# An antibody Fv against a Sphingomonas toxin

The target was a toxin from Sphingomonas, possibly a single domain of a larger protein. Its site spanned a helical surface and the neighbouring strands and loops. All structures here came from modelling, and all effects on binding were predicted from those models rather than measured.

Target sequence: MARYRLSRAAGADLVDLYLFGVEQFGTVQADRYAAGLEACFAMLADNPNLAREREQLRQRPRAFRYKAHLIFCQAEADGIPVLRIRHGREDWLTDD

Starting Fv: VH: QVQLVESGPALVKPTQTLTLTCSFSGFSLSSSLVSVSWIRQPPGKALEWLALIRGSGSKYYSSSLKTRLTISKDTSKSQVVLTMTNMDPVDTATYYCARGKRQRGSPKIKGSLWGRGTLVTVSS VL: QPVLTQPPSASGTPGQRVTISCSGSSSNIGGAYVSWYQQVPGTAPKLLIYGNNDRPSGVPDRFSGSKSATSASLAISGLQSEDEADYYCAAADYSLDFGQVFGGGTKLTVL

This is the structural model for those sequences.
């Protein structure tokens, strides 16, 4: 079974979006949103082509939208590294 | 003592890019407990939320305006900057920056403090 | 068109209780915390209610908030002349990328 892993940056992104969800919607909704994201990570590990390549970006990451967020990842032989999780508008090239 | 002050006022011509700076004091925008938002209000009309940046650096944008907006922060200067491209006379409004804060141990945001606002006029 | 619907005006006499409604949907009020703002003309808005029904320090307990299903309500008891202002509800909306949405505002007149 294909595996996924979160980069240090993606792990921090997940914590922060969870806290924002708690602030705006409460713990029940934030838990559901986070669980949905983690289900997406598992799905992308099994089906990497669901995340489309962003050819215009260096390293050509794959991106997949889950509701308000984009999941940025790569496809590797033994699974997927999740690189970042950004609000849908956010351009990750301009955030560094 | 917490304060936020918007740059301006500004007079901008149609199609130009607006740049607004929110200078703040009395808090740090490096904590996950703190965020700064931009909100505008056209003369005599309702409030409209524009964008938010969190202490973590995460950014959120109005769905209808997101292609025209960019928000950023400079924690060392205690500033948040909003740019809005392709200005139009309908964008004439008072623009506010505001701080949101969550207390540790509380799930809800409380304590919202707004700047005095700055008038942005868009006309030829 | 504001995403959240408020009556454009409300009125009452000193001492009365007045309520201001705010109608939304399952993607905003139905799942998100509601805030209320008071804006005295010529001034910046002031947070009145957060988290559906909590008051910041310094806001009198005659202001109260409530929420049921996809609607929220601000109640002002013991109405005073200084309560004459515009009132706005606000909430995040998950169908709008977690963006904040405001009501159209209610102008409260104290008769």
């Amino acid at each position: 079974m294909a595996r996924y892993r979160l980069s240090r940056a993606a792990g921090a992104d997940l914590v922060d979006l969870y806290l924002f969800g708690v602030e705006q919607f409460g713990t029940v909704q934030a838990d559901r949103y986070a669980a949905g994201l983690e289900a997406c990570f598992a799905m992308l590990a099994d089906n990497p082509n669901l995340a489309r390549e962003r050819e215009q970006l260096r390293q050509r990451p794959r991106a997949f939208r889950y509701k308000a967020h984009l999941i940025f990842c790569q496809a590797e032989a033994d699974g997927i590294p999740v690189l970042r999780i950004r609000h849908g508008r956010e351009d990750w090239l301009t955030d560094d | 003592q917490v304060q936020l002050v918007e740059s301006g006022p500004a007079l901008v011509k149609p199609t130009q890019t607006l740049t607004l700076t929110c200078s703040f004091s009395g808090f740090s925008l490096s904590s996950s407990l703190v965020s700064v938002s931009w909100i505008r209000q056209p003369p005599g009309k309702a409030l409209e939320w524009l964008a938010l940046i969190r202490g973590s650096g995460s950014k959120y944008y109005s769905s209808s305006l997101k292609t025209r907006l960019t928000i950023s922060k400079d924690t060392s200067k205690s500033q948040v900057v909003l740019t809005m491209t392709n200005m139009d006379p309908v964008d004439t409004a008072t623009y506010y920056c505001a701080r949101g804060k969550r207390q540790r141990g509380s799930p809800k945001i409380k304590g919202s403090l707004w700047g005095r606002g700055t008038l942005v006029t868009v006309s030829s | 068109q504001p995403v959240l619907t408020q009556p454009p005006s409300a009125s009452g006499t000193p001492g009365q209780r007045v309520t201001i409604s705010c109608s939304g949907s399952s993607s905003n009020i139905g799942g998100a915390y509601v805030s209320w703002y008071q804006q005295v003309p010529g001034t910046a808005p002031k947070l009145l209610i957060y988290g559906n029904n909590d008051r910041p320090s310094g806001v009198p307990d005659r202001f109260s908030g409530s929420k049921s299903a996809t609607s929220a309500s601000l109640a002002i008891s013991g109405l005073q002349s200084e309560d004459e202002a515009d009132y706005y509800c606000a909430a995040a909306d998950y169908s709008l990328d977690f963006g904040q949405v405001f009501g159209g505002g209610t102008k409260l007149t104290v008769l």

Binder residues carry the prefix H: or L: for the heavy or light chain, target residues have none, and numbering is sequential along each chain.

The helical part of the site presented the acidic D16 and E23, the polar Q24 and the aromatic F20 and F25. Beside it lay H69, H87 and the basic R65, K67 and R89. In the starting model, CDR-H2 covered D16 and F20, CDR-H3 met E23, and CDR-L1 and CDR-L3 gathered around Q24 and F25. Each variant was built on, and compared with, the working design, the most favourable one up to that point.

## H:I109L

The model output for H:I109L was sharply impaired binding. The CDR-H3 isoleucine had rested against E23, whereas the leucine variant could not be placed reliably on the target. Leucine keeps the size and hydrophobicity and only shifts a branch point, so the contacts offered no clear explanation. The starting Fv remained the working design.

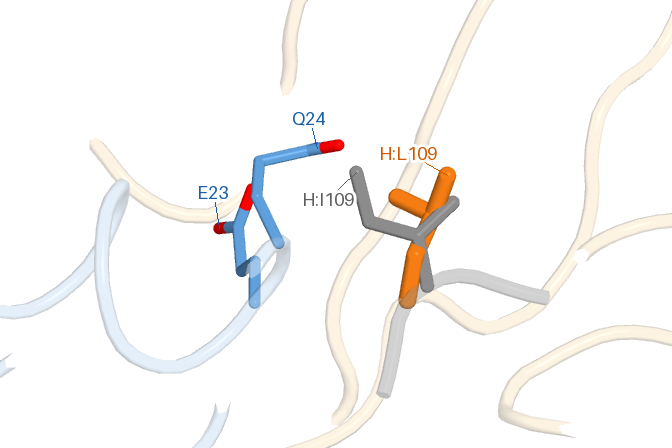
H:I109L near E23 and Q24, with the old side chain in gray, the new one in orange and target residues in blue. Each close-up shows one of several predicted models, with close polar atoms joined by dashes; the text follows the consensus of the predictions, so the two can differ.

## H:R54Y, H:R102V and L:Y94S

In predicted binding, H:R54Y with H:R102V and L:Y94S was a long step backward. H:R54 had touched F20 and formed salt bridges with D16 and E23, H:R102 had also paired with E23, and L:Y94 had leaned on F25. No dependable complex emerged. The discarded set removed positive charge facing an acidic surface along with an aromatic contact, and these effects could not be separated.

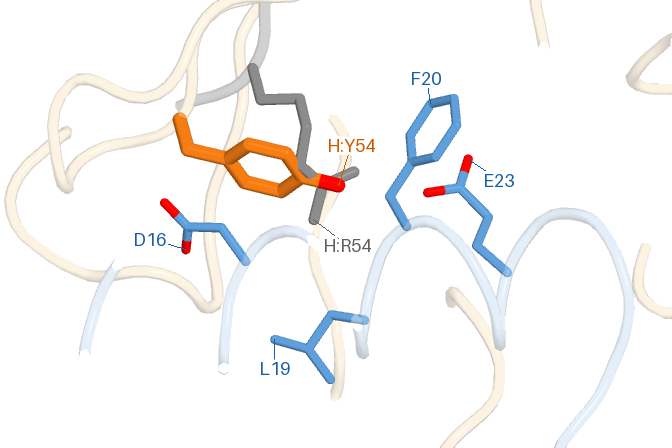
H:R54Y beside D16, L19, F20 and E23.

## H:Y60G

When H:Y60G was made, computed binding went down steeply, and the edit was dropped. This CDR-H2 tyrosine had lain against both F20 and H87, linking the helical and strand parts of the site. Glycine has no side chain to fill that space and loosens the backbone, either of which might explain why the variant found no convincing pose.

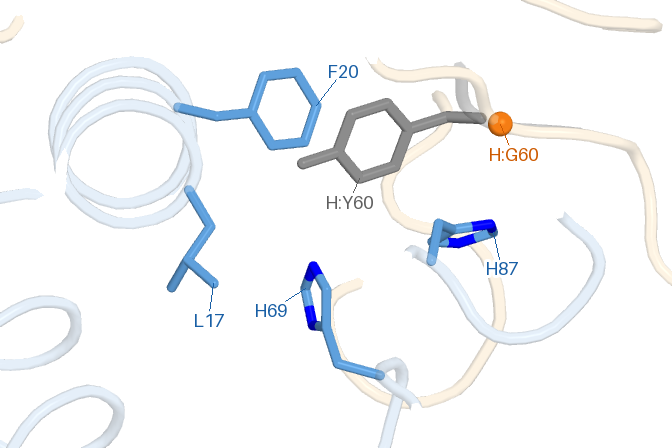
H:Y60G laid onto the earlier design's pose, with L17, F20, H69 and H87.

## H:I109L, H:S112D and L:Y94E

Carrying H:I109L, H:S112D and L:Y94E, the Fv was predicted to bind better, and it became the working design. In CDR-L3, L:E94 kept the tyrosine's contact with F25 and added a salt bridge to K67. H:L109 still lay against E23 and now shared a backbone-to-backbone hydrogen bond with it. Position H:112 made no lasting target contact before or after, while H:K59 gained a backbone hydrogen bond to E90.

Glutamate plausibly suited L:94 because its methylene groups can cover a ring while its carboxylate reaches a lysine. No edit could be credited individually, however. H:I109L had fared badly alone, so its effect apparently depended on its companions.

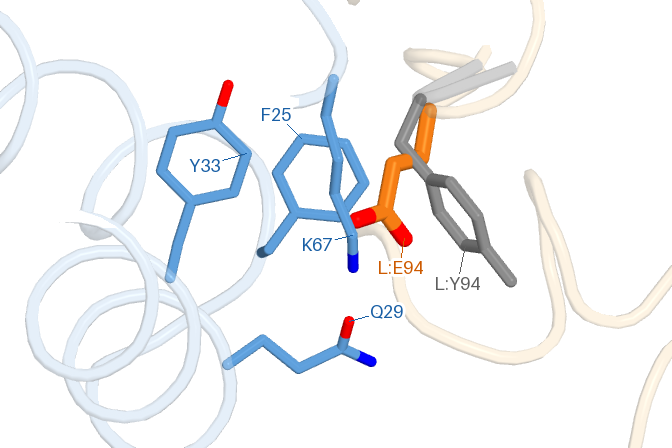
L:Y94E with F25, Q29, K67 and the target's Y33.

## H:S56R, H:Y61F and L:Y33V

The expected effect of H:S56R, H:Y61F and L:Y33V was to weaken binding. H:R56 still touched D16 but lost the serine's hydrogen bond and formed no salt bridge in its place. H:F61 preserved the contact with R89. L:V33 held on to Q24, including their backbone hydrogen bond, but no longer reached E23 or G26.

Elsewhere, H:L109 lost its packing against E23, and L:F98 parted from F20. Thinner coverage of the helical surface may have been the cost, and none of these edits was kept.

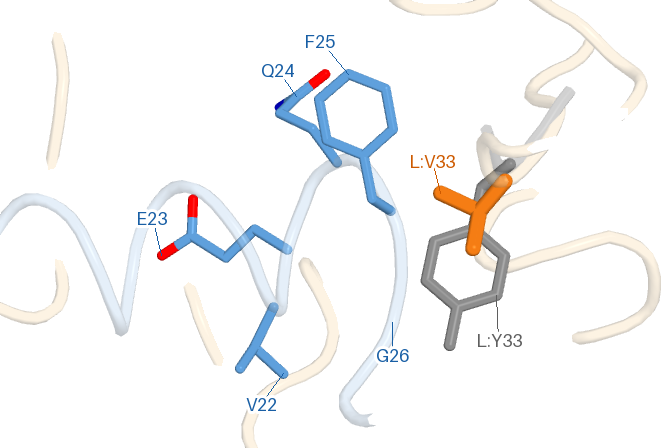
L:Y33V alongside target residues V22 through G26.

## L:D93N

With L:D93N in place, predicted affinity fell a long way, and the aspartate stayed. It had only grazed F25, yet the asparagine variant gave no trustworthy pose. So faint a contact did not explain the result, although the charge might have helped to shape CDR-L3.

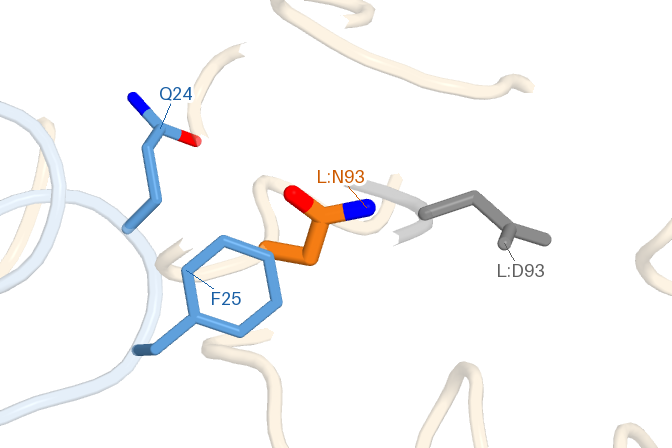
L:D93N laid onto the earlier design's pose, near Q24 and F25.

## H:L52R

Modelling H:L52R returned greatly impaired binding. The CDR-H2 leucine had made a nonpolar contact with F20, and with arginine the Fv's placement became uncertain. A longer, charged side chain probably fitted poorly against the ring, where it would have had to shed water. Leucine was retained.

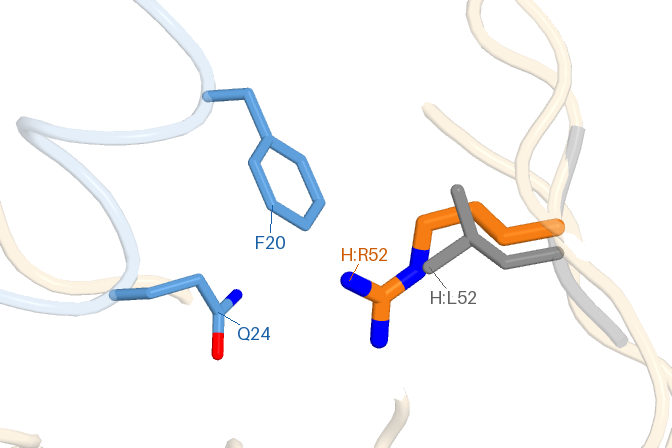
H:L52R beside F20 and Q24.

## H:Y60L

For computed binding, H:Y60L was a major setback relative to the working design. No reliable pose replaced the one in which tyrosine had spanned F20 and H87. Leucine supplies hydrophobic bulk but is shorter and lacks a flat face, so nonpolar character alone seemed insufficient. The edit was set aside.

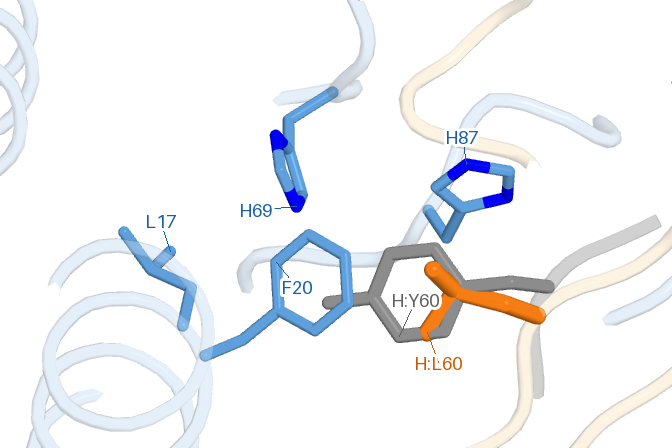
H:Y60L among L17, F20, H69 and H87.

## H:Y60H

Once H:Y60H was introduced, modelled binding dropped steeply, and tyrosine was again retained. Histidine offers a flat ring, but a smaller and more polar one, and the variant had no well-defined pose. Together with glycine and leucine, it suggested that the space by F20 and H87 called for the tyrosine's full size and shape.

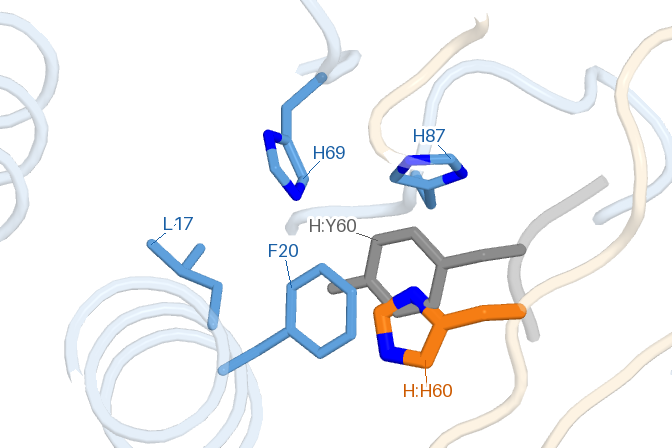
H:Y60H with L17, F20, H69 and H87.

## H:R54P, H:Y61L and L:F98P

Bearing H:R54P, H:Y61L and L:F98P, the Fv was expected to bind far worse than the working design. H:R54 had paired with D16 and E23, and H:Y61 had rested on R89. L:F98 had nestled among F20, F25, A68, H69 and the target's Y33.

The variant could not be docked with confidence and was abandoned. Besides removing charge and aromatic surface, it put prolines into CDR-H2 and CDR-L3, which may have distorted those loops.

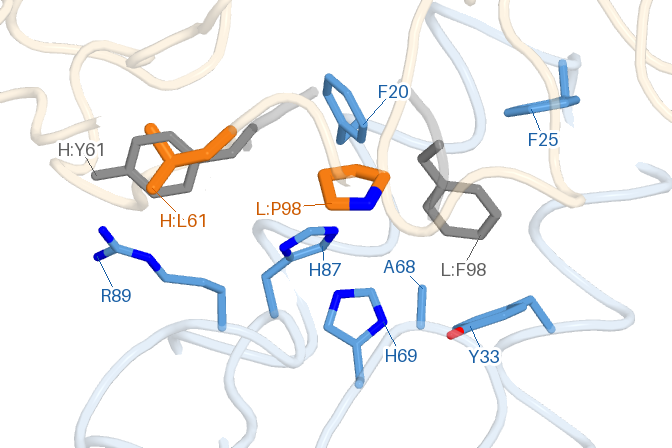
L:F98P and H:Y61L laid onto the earlier design's pose, with target residues including F20, F25, H69 and R89.

## H:R54G, H:Y61F and L:Y33S

What H:R54G, H:Y61F and L:Y33S did to predicted binding was weaken it severely, and the set was dropped. No credible complex was obtained. Glycine could not supply the salt bridges to D16 and E23, and serine was too small to cover E23, Q24 and G26 as L:Y33 had. H:F61 had maintained its R89 contact in an earlier variant, making it the less likely cause, though no edit was isolated.

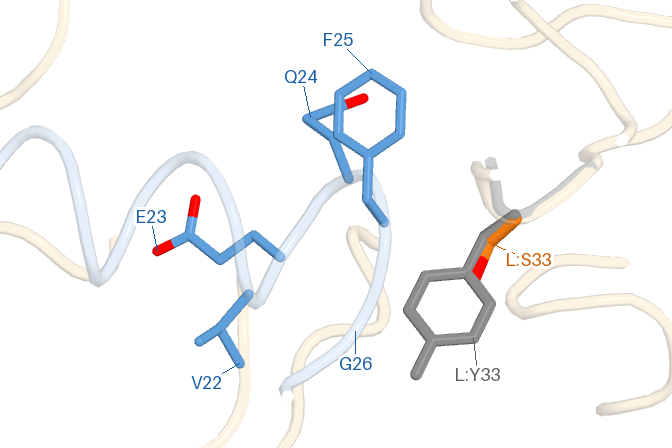
L:Y33S laid onto the earlier design's pose, next to V22 through G26.

## L:S27Y

When the Fv carried L:S27Y, its computed affinity declined greatly, so serine was kept. Both residues only brushed F25 from CDR-L1, and the added ring gained nothing. L:F98, meanwhile, lost its contact with H69. This hinted at an indirect disturbance but hardly accounted for so large a loss.

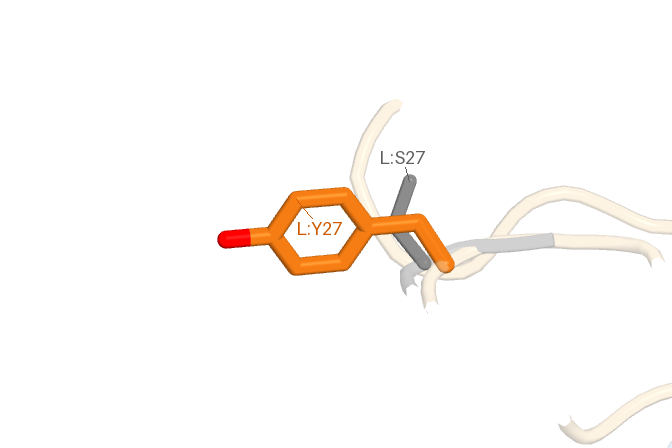
L:S27Y, with no target residue close enough to be drawn.

## H:R102S

The prediction for H:R102S was improved binding, and this variant became the working design. The CDR-H3 arginine had formed a salt bridge with E23. Serine stayed in contact with that glutamate and hydrogen-bonded to it instead.

A short hydroxyl side chain may have satisfied E23 without the cost of immobilising a long, flexible one, particularly as H:R54 already supplied a countercharge. L:F98 lost its contact with F20, which therefore appeared dispensable in this setting.

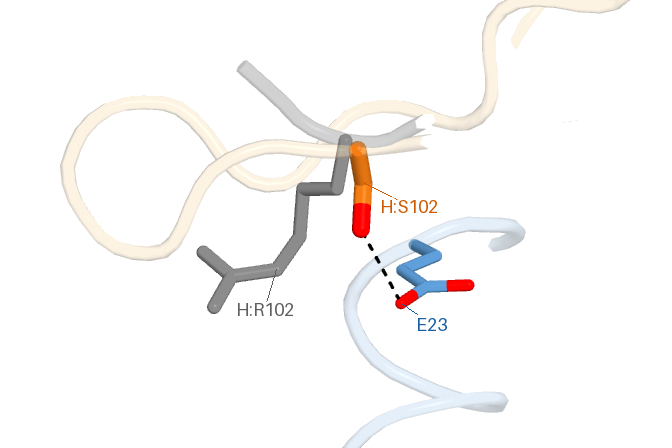
H:R102S next to E23.

## L:A32W

In terms of modelled binding, L:A32W fell far behind the working design and was not adopted. The small CDR-L1 alanine had sat directly against F25, and the tryptophan variant had no reliable pose. An indole ring probably needed more room than this close approach allowed.

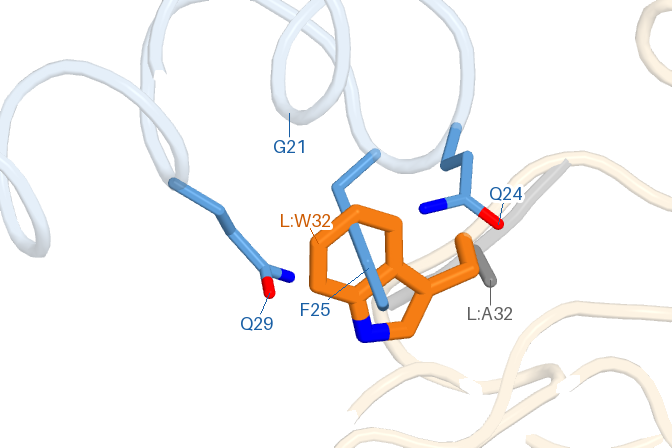
L:A32W laid onto the earlier design's pose, with G21, Q24, F25 and Q29.

## H:R54K

When H:R54K was made, predicted binding went down. Lysine kept the contacts with D16 and F20 and the salt bridge to D16, and it added a hydrogen bond to the D16 backbone. The salt bridge to E23, however, disappeared.

Arginine's broad guanidinium group could apparently serve both carboxylates where lysine's compact ammonium group could not. This may have mattered more now that H:102 was uncharged. Arginine was retained.

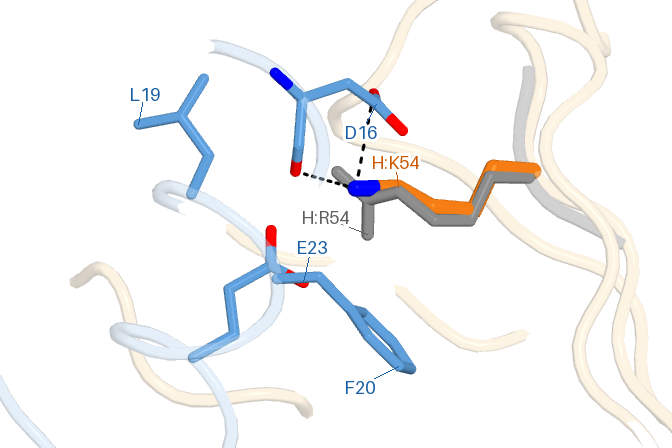
H:R54K beside D16, L19, F20 and E23.

## H:Y60F, H:S102N and L:A32Y

With H:Y60F, H:S102N and L:A32Y, the Fv was computed to bind much less well, and the working design stood. The edits removed the hydroxyl from the ring by F20 and H87, lengthened the hydrogen-bonding partner of E23, and added bulk beside F25. No dependable pose resulted. Crowding at L:32 would agree with the tryptophan result, so the variant did not establish whether H:Y60 needed its hydroxyl.

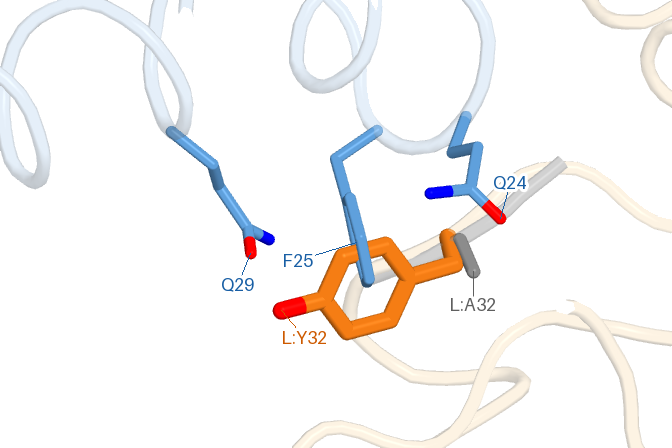
L:A32Y laid onto the earlier design's pose, near Q24, F25 and Q29.

## H:S56N, H:G57V and H:Y60L

Together, H:S56N, H:G57V and H:Y60L greatly weakened predicted binding and were discarded. H:S56 had hydrogen-bonded to D16, H:G57 had made no persistent contact, and H:Y60 had spanned F20 and H87. The altered CDR-H2 gave no convincing pose. H:Y60L had been heavily penalised alone and might have sufficed here, leaving the other edits' effects unknown.

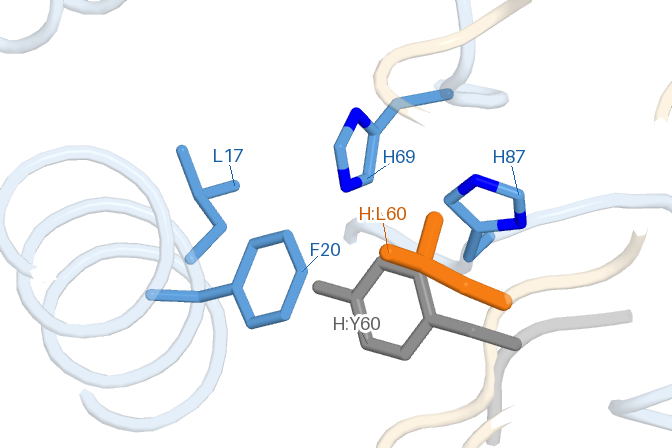
H:Y60L with neighbouring L17, F20, H69 and H87.

## The resulting design

The best design overall combined H:R102S, H:I109L, H:S112D and L:Y94E. It was predicted to bind far better than the starting Fv, although its modelled interface was only moderately certain.

Final Fv: VH: QVQLVESGPALVKPTQTLTLTCSFSGFSLSSSLVSVSWIRQPPGKALEWLALIRGSGSKYYSSSLKTRLTISKDTSKSQVVLTMTNMDPVDTATYYCARGKSQRGSPKLKGDLWGRGTLVTVSS VL: QPVLTQPPSASGTPGQRVTISCSGSSSNIGGAYVSWYQQVPGTAPKLLIYGNNDRPSGVPDRFSGSKSATSASLAISGLQSEDEADYYCAAADESLDFGQVFGGGTKLTVL

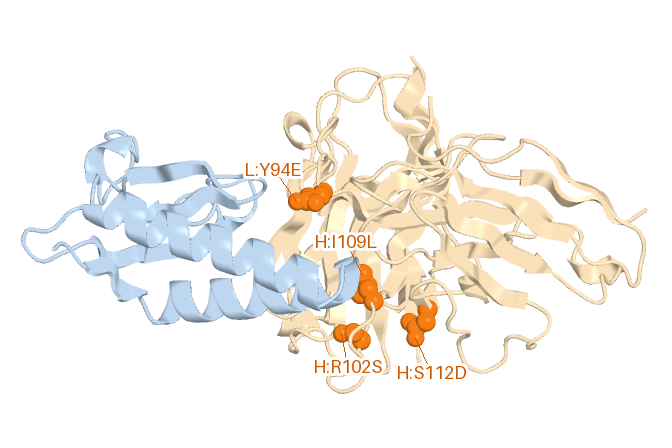
The whole final complex, with the target in pale blue, the binder in pale orange and side chains that differ from the start as orange spheres.

## What the target wanted from a binder

On the acidic surface, the predictions favoured arginine at H:54, bridging D16 and E23, supported by short hydrogen-bonding side chains. Serines at H:56 and H:58 met D16, and serine at H:102 was preferred to arginine beside E23. Around F20, they favoured nonpolar leucine at H:52 and tyrosine at H:60, which also reached H87.

Around F25, the preferred arrangement had a small residue at L:32 and aromatic rings at L:33 and L:98, though those rings were changed only in combinations. Acidic side chains complemented the basic edge, with L:E94 pairing with K67 and L:D97 with R65 in the final model. L:E94, H:L109 and H:D112 were supported only as a group.

The predictions argued against shrinking H:Y60, putting arginine at H:52, exchanging H:R54 even for lysine, and adding bulky rings at L:27 or L:32. They also favoured keeping L:D93, despite how little it touched the target.